The target is a tetratricopeptide repeat group 5 domain-containing protein from Tumebacillus, possibly just one domain of it. The binder is a nanobody, numbered sequentially along its chain.

Target: MSWQLEIEHGYELYRQGDHRATLAHFARLRDAYPEVAQVWNESGAMYDRMGEEEQAAPLYERALALGLAGEELLDCLICLGSTYRNISRIEDAVRCLEEAQRLEPGNLAVRAFLSLALVEAGRGVEAVQILGQTLLQESQDANLQRYARALGTYFAASGKQSENG

Starting nanobody: EVQLVESGGGLVQPGGSLRLSCAASGGTSRIYTMGWFRQAPGKEREFVAAIFMVLGFTAYADSVKGRFTISADNSKNTAYLQMNSLKPEDTAVYYCAKGLGLANKDWGQGTLVTVSS

In silico complex, binder last:
């Protein structure tokens, strides 16, 4: 049976509510397919779904080391970054999410998760800049757009104040 | 399009050390993962170690864990494999690869490591 089908079976066990069997199944997959990055990635995601973020982090890390590409790479960086924030590894969360941003600068989910990590890192001014510029870029609301030039200036100035402080 | 060049192989006695290098050049895509495989005579290629270049996460085959260390210089697109406490069973041609997923076929030409008493 392919590892893709075995992952699907693991999700079926999870949907049935048998968490112990689910984790045992993914542990067997990691033993059988130790070089398949997606097996490690999905193992991390499973621990994450169960609220076991401390166990999820090293599994995501190994998935990245083994090689992910495209959407899987981006999703893993987002999930690992969010996991790091949840376990209070804030500097690691920021580094991870900044890499996700470099991979896909226009990704709004990345901007949201990065902003959350930045607030936790005491860099809330940067978070306001990111989300404020995103609001101006993405909203078509006429009430907001009437003030876009002024707000754009003020969002940019917030970062200048923080960097000089 | 990406060219991978391995170096650092040689003949060494059991218990000795070698350091392999893999430099990547060409191509337009950022390299996120680099790693090493090896192939002993009459055997299939097997995974040795890999690194996520920018953030430094590593993975090792059980047979080399604790003896081998992979590292990276992301600014040079170069990965290094420090091999300590070498054993005769480490004798193989070592191949560098980028993107170690199932479909990745970008290999260097290899560098021979011989461990012989």

The site is largely helical, including target residues E61 to L66, L73, L77, L80, R95, E99 and L103, with loop residues such as E35 and G67 alongside. Every structure and every verdict on binding here comes from computation, not measurement.

## Trial 1: position 55

Would L to E at position 55, in CDR2, make the nanobody bind more weakly or more strongly?

Prediction: far more weakly, most likely. L55 packs against target R95. Glutamate might seem a natural partner for arginine, yet the variant finds no reliable pose. Perhaps nonpolar contact matters more here, or nearby target E99 repels the acid.

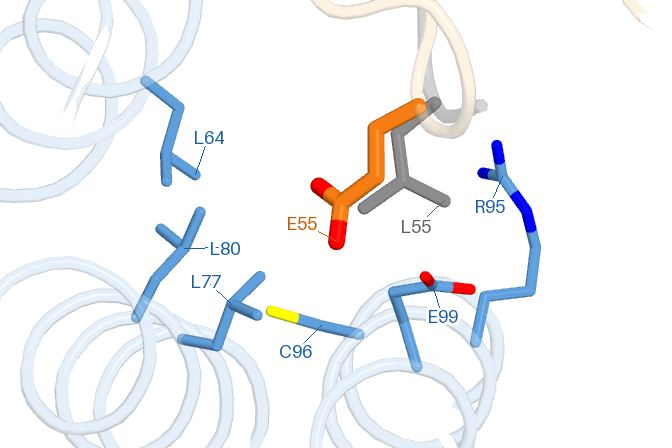
L to E at position 55, overlaid on the earlier pose near target R95, C96 and E99, with the old side chain gray, the new one orange and target residues blue. In every panel, a dashed line is a polar contact in that particular model; the text counts only contacts that most of the models share.

## Trial 2: position 50

True or false: A to R at position 50, in CDR2, costs some binding.

Prediction: true, a great deal. A50 only grazes target A65. Arginine packs against target L66 and hydrogen-bonds to its backbone, but the pose shifts, suggesting that the long side chain cannot fit the original arrangement.

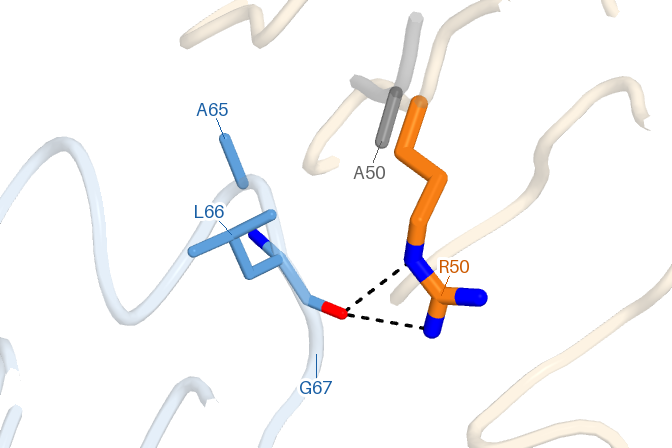
A to R at position 50, beside target A65, L66 and G67.

## Trial 3: position 33

Will the target be bound less tightly after T to A at position 33, in CDR1?

Prediction: yes, much less tightly. T33 hydrogen-bonds to the backbone of target L64 and rests against G67. Alanine has no hydroxyl to offer, which may explain why no dependable pose emerges.

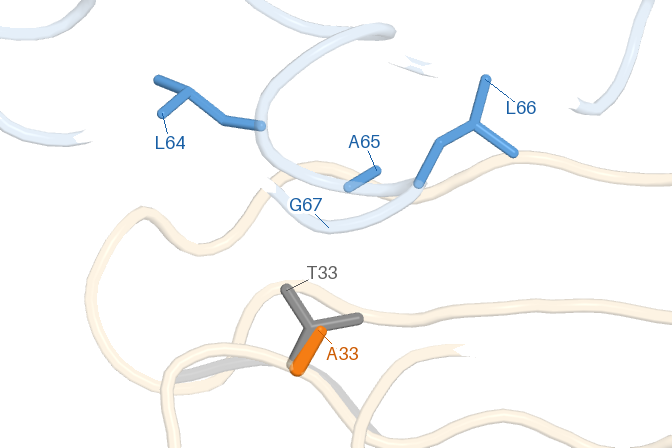
T to A at position 33, overlaid on the earlier pose near target L64 and G67.

## Trial 4: position 59

Does A to L at position 59, in CDR2, affect binding?

Prediction: it seems to, weakening it sharply. A59 lies against target R62 and L66. With leucine the complex cannot be modelled with confidence, perhaps because the gap holds only a small side chain.

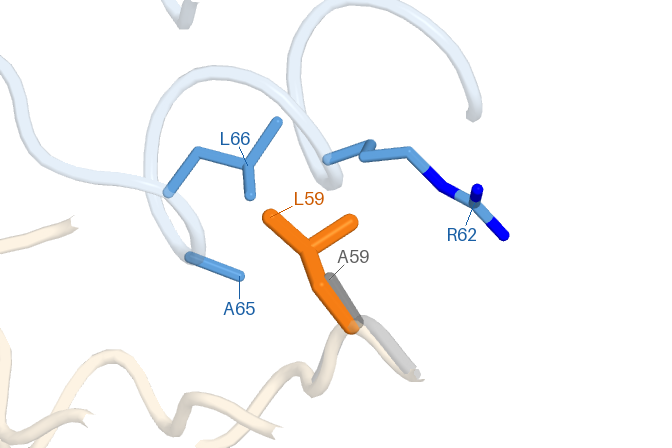
A to L at position 59, overlaid on the earlier pose near target R62 and L66.

## Trial 5: position 52

Would F to D at position 52, in CDR2, bind more weakly than the current lead, or more strongly?

Prediction: much more weakly. F52 sits against target L64, L73 and L77. Aspartate brings a charge to this oily patch, where shedding water is presumably costly, and no convincing pose results.

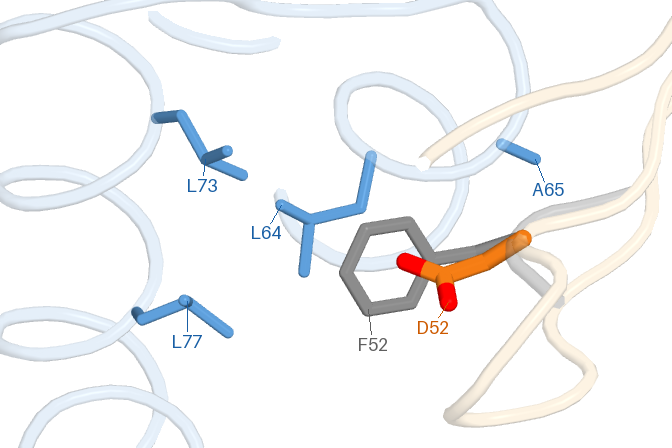
F to D at position 52, overlaid on the earlier pose near target L64, L73 and L77.

## Trial 6: position 33

True or false: T to V at position 33 gives up some binding.

Prediction: true, and the loss is large. Valine is nearly threonine's shape, with a methyl replacing the hydroxyl, yet its pose is uncertain. That points to the hydrogen bond with target L64 as something shape alone cannot replace.

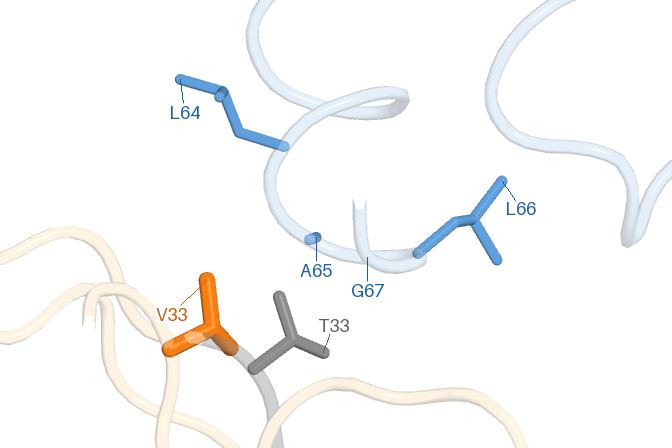
T to V at position 33, beside target L64 and G67.

## Trial 7: position 52

Will the target be held less tightly after F to W at position 52?

Prediction: yes, far less tightly. Tryptophan is aromatic too, but yields no trustworthy pose. Its double ring may be too large for the space F52 fills among the target's leucines.

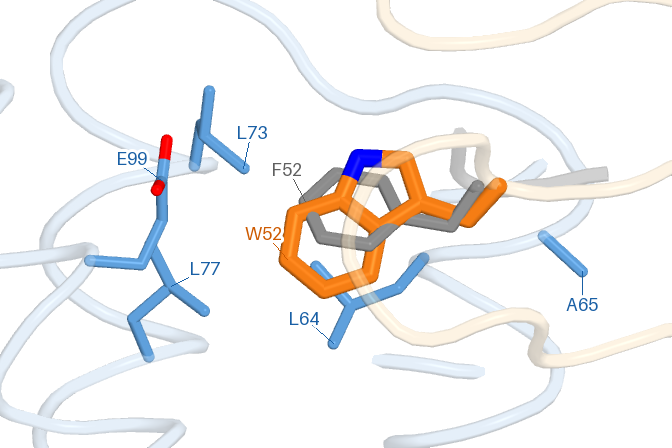
F to W at position 52, beside target L64, L73 and L77.

## Trial 8: position 59

Does A to V at position 59 make a difference to binding?

Prediction: apparently so; binding drops steeply. Valine is smaller than leucine, yet it too leaves the pose unresolved. Even modest added bulk seems to crowd target R62 and L66.

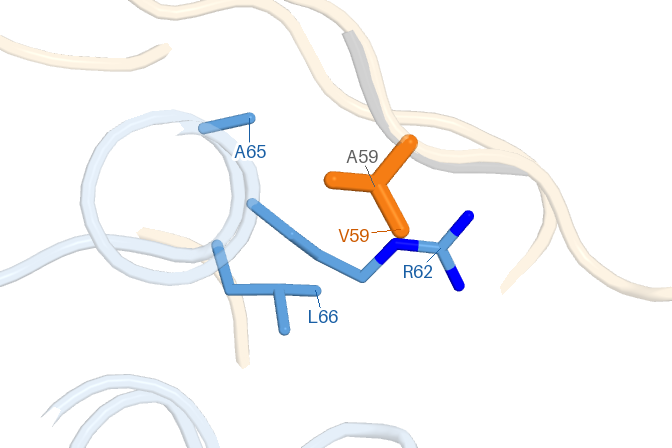
A to V at position 59, overlaid on the earlier pose near target R62 and L66.

## Trial 9: positions 102 and 103

Would L to P at position 102 together with A to N at position 103, both in CDR3, weaken or strengthen binding?

Prediction: strengthen it, most likely. Neither position touches the target steadily, before or after, so contacts do not explain the gain. Proline may stiffen the loop, but the two effects cannot be separated. Both mutations enter the current lead.

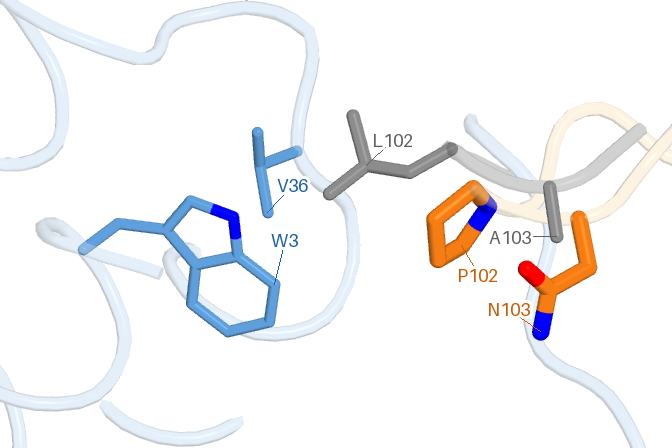
L to P at position 102 and A to N at position 103, with target W3 and V36.

## Trial 10: position 99

True or false: G to I at position 99, in CDR3, costs binding.

Prediction: false; binding improves. The glycine has no lasting contact, whereas isoleucine packs against target G67, plausibly covering exposed backbone. CDR1 also rearranges: binder I31 meets target E99, R102 and L103, while binder R30 loses its salt bridge to E99 and Y32 leaves L73 and L103. The mutation is kept.

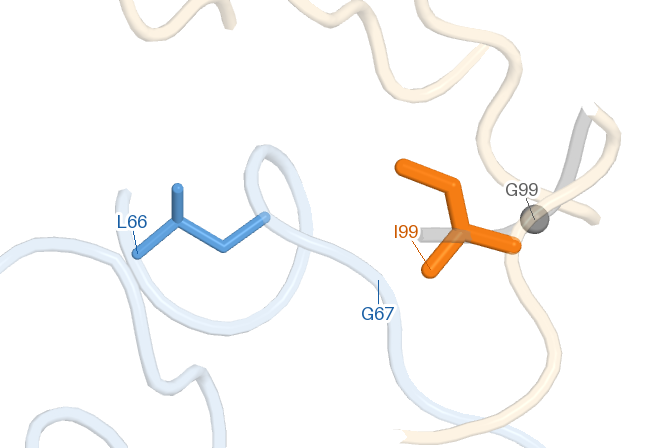
G to I at position 99, beside target L66 and G67.

## Trial 11: position 33

Will binding be looser after T to Y at position 33?

Prediction: yes, much looser. Tyrosine packs against target L64, G67 and L68 and hydrogen-bonds to the L68 backbone. Binder R30 regains its salt bridge, but I31 loses its contacts. Like alanine and valine, tyrosine lacks threonine's bond to L64, and a bond elsewhere seems no substitute.

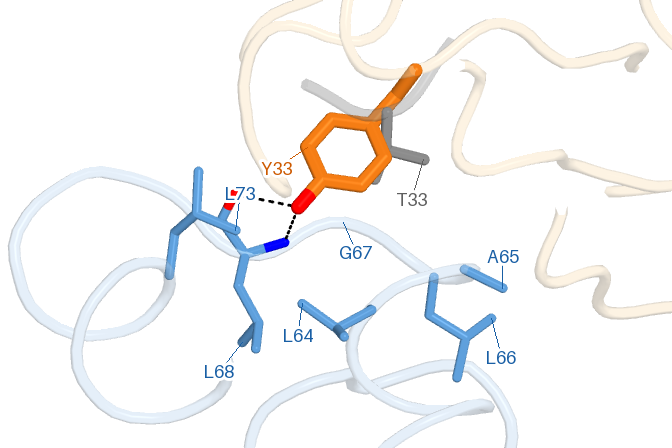
T to Y at position 33, beside target L64, G67 and L68.

## Trial 12: position 57

Does F to T at position 57, in CDR2, affect binding?

Prediction: it seems to; binding weakens. In the current lead, F57 spans target E61, L64, A65 and L80. Threonine reaches only E61. New backbone hydrogen bonds from binder F47 and Y60 apparently cannot repay the lost packing.

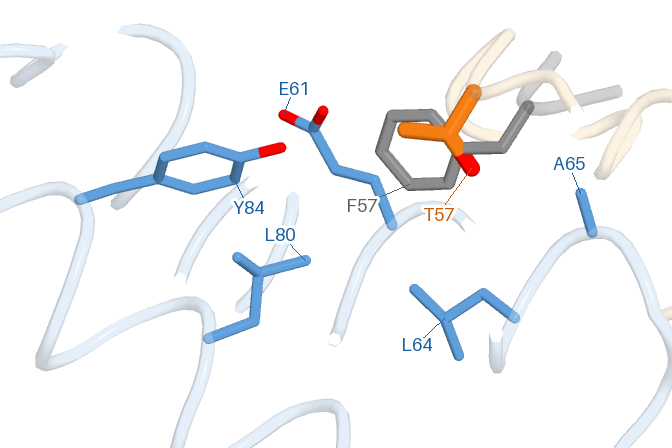
F to T at position 57, beside target E61, L64, A65 and L80.

## Trial 13: positions 50 and 57

Would A to W at position 50 with F to K at position 57 bind more weakly or more strongly?

Prediction: far more weakly, with no credible pose. Tryptophan may crowd target A65, while lysine, though it could pair with target E61, gives up the ring against L64 and L80. Either or both could be responsible.

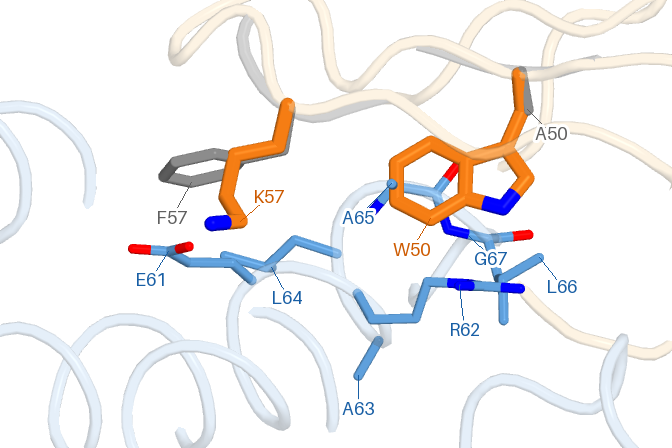
A to W at position 50 and F to K at position 57, overlaid on the earlier pose near target E61 to G67.

## Trial 14: position 51

True or false: I to S at position 51, in CDR2, sacrifices binding.

Prediction: true, and heavily. Both residues merely brush target A65, so direct contact explains little. Binder I31 loses target R102 and binder L55 loses C96, hinting that isoleucine supports the loops from within.

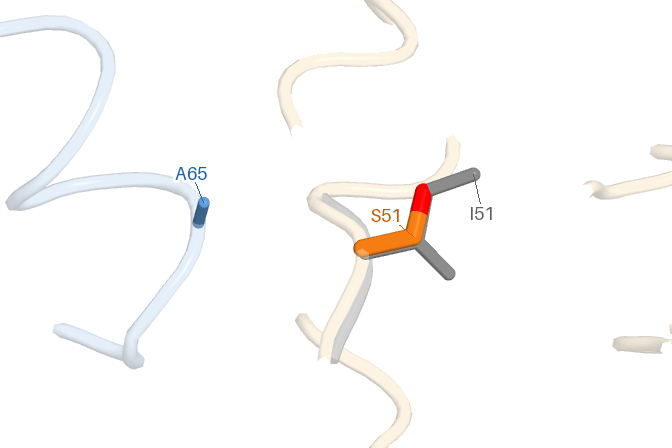
I to S at position 51, beside target A65.

## Trial 15: position 57

Will the target be bound less tightly after F to L at position 57?

Prediction: yes, less tightly. Leucine keeps target E61 and L64 but misses A65 and L80. As with threonine, the smaller side chain seems unable to cover the patch.

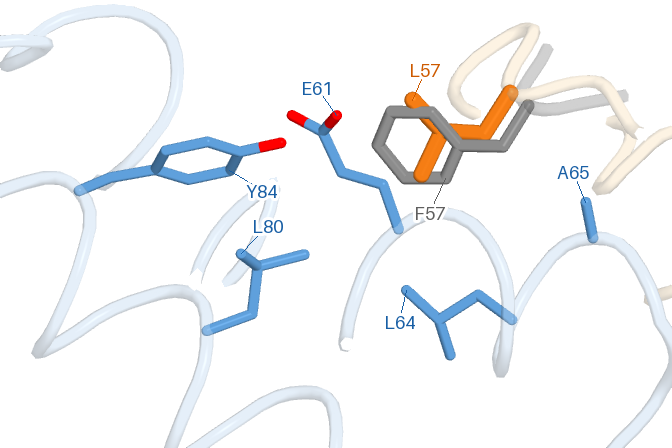
F to L at position 57, beside target E61, L64, A65 and L80.

## Trial 16: position 29

Does S to E at position 29, in CDR1, affect binding?

Prediction: it seems to; binding improves. Serine skims target L103, and glutamate makes no steady contact, so the benefit is probably indirect. Binder I31 gives up its contacts, while R30 recovers its salt bridge to target E99, and binder Y32 packs against L73 and hydrogen-bonds to E99. This variant becomes the current lead.

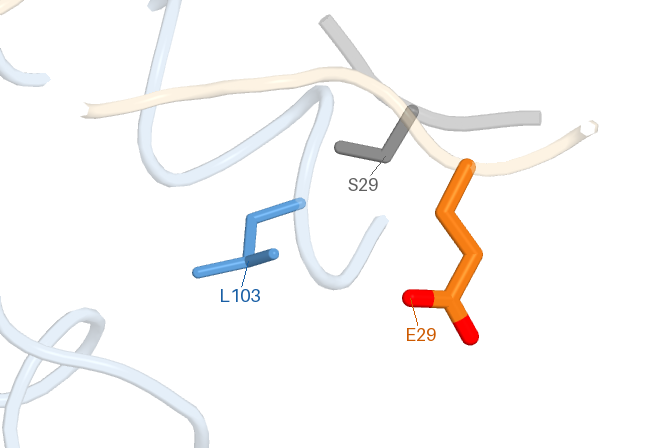
S to E at position 29, beside target L103.

## Trial 17: position 52

Would F to V at position 52 bind more weakly than the current lead, or more strongly?

Prediction: much more weakly. Valine touches target L64 and A65 but no longer L73 or L77, and binder Y32 loses its hold on L73 and E99. With aspartate and tryptophan also faring poorly, this patch appears to need both nonpolar character and the right size.

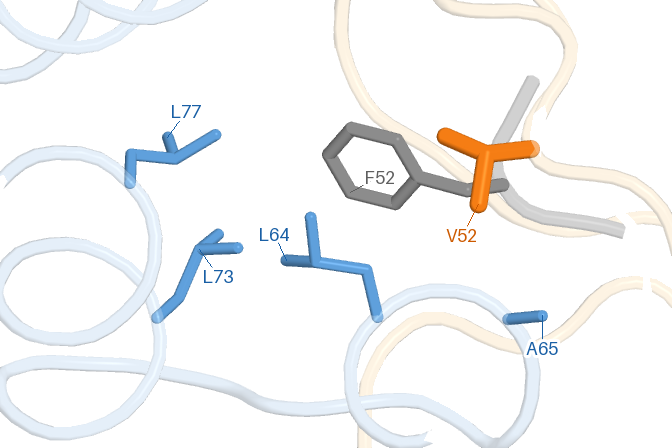
F to V at position 52, beside target L64, A65, L73 and L77.

## What the target wants

The best design is the one from trial 16, predicted to bind far better than the start, with a confidently modelled interface. It carries S to E at position 29, G to I at position 99, L to P at position 102 and A to N at position 103.

Final nanobody: EVQLVESGGGLVQPGGSLRLSCAASGGTERIYTMGWFRQAPGKEREFVAAIFMVLGFTAYADSVKGRFTISADNSKNTAYLQMNSLKPEDTAVYYCAKILGPNNKDWGQGTLVTVSS

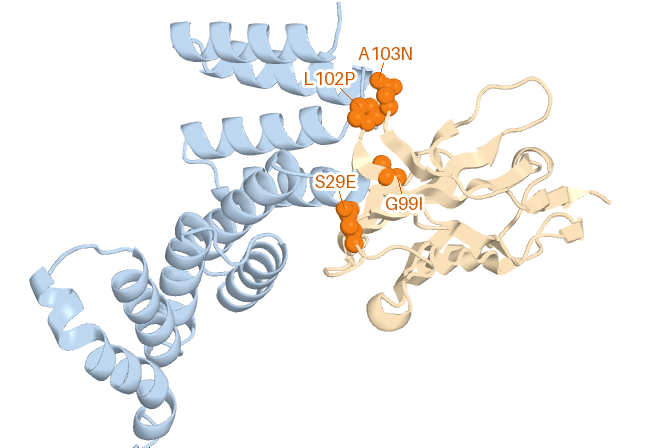
The whole final complex, with the target pale blue, the binder pale orange and the side chains that differ from the start as orange spheres.

The predictions favor keeping the binder's central contacts: phenylalanine at 52 and 57 against the target's leucines, threonine at 33 bonding to the backbone of target L64, and leucine at 55 against target R95. They also favor small alanines at 50 and 59, with isoleucine retained at 51.

The predicted gains lie around that center: isoleucine at 99 against target G67, the proline and asparagine pair in CDR3, and glutamate at 29, which accompanies binder R30 and Y32 engaging target E99. The modelling argues against acids at 52 or 55, extra bulk at 50 or 59, resizing either phenylalanine, and trading away the hydrogen bond of binder T33, even for new contacts.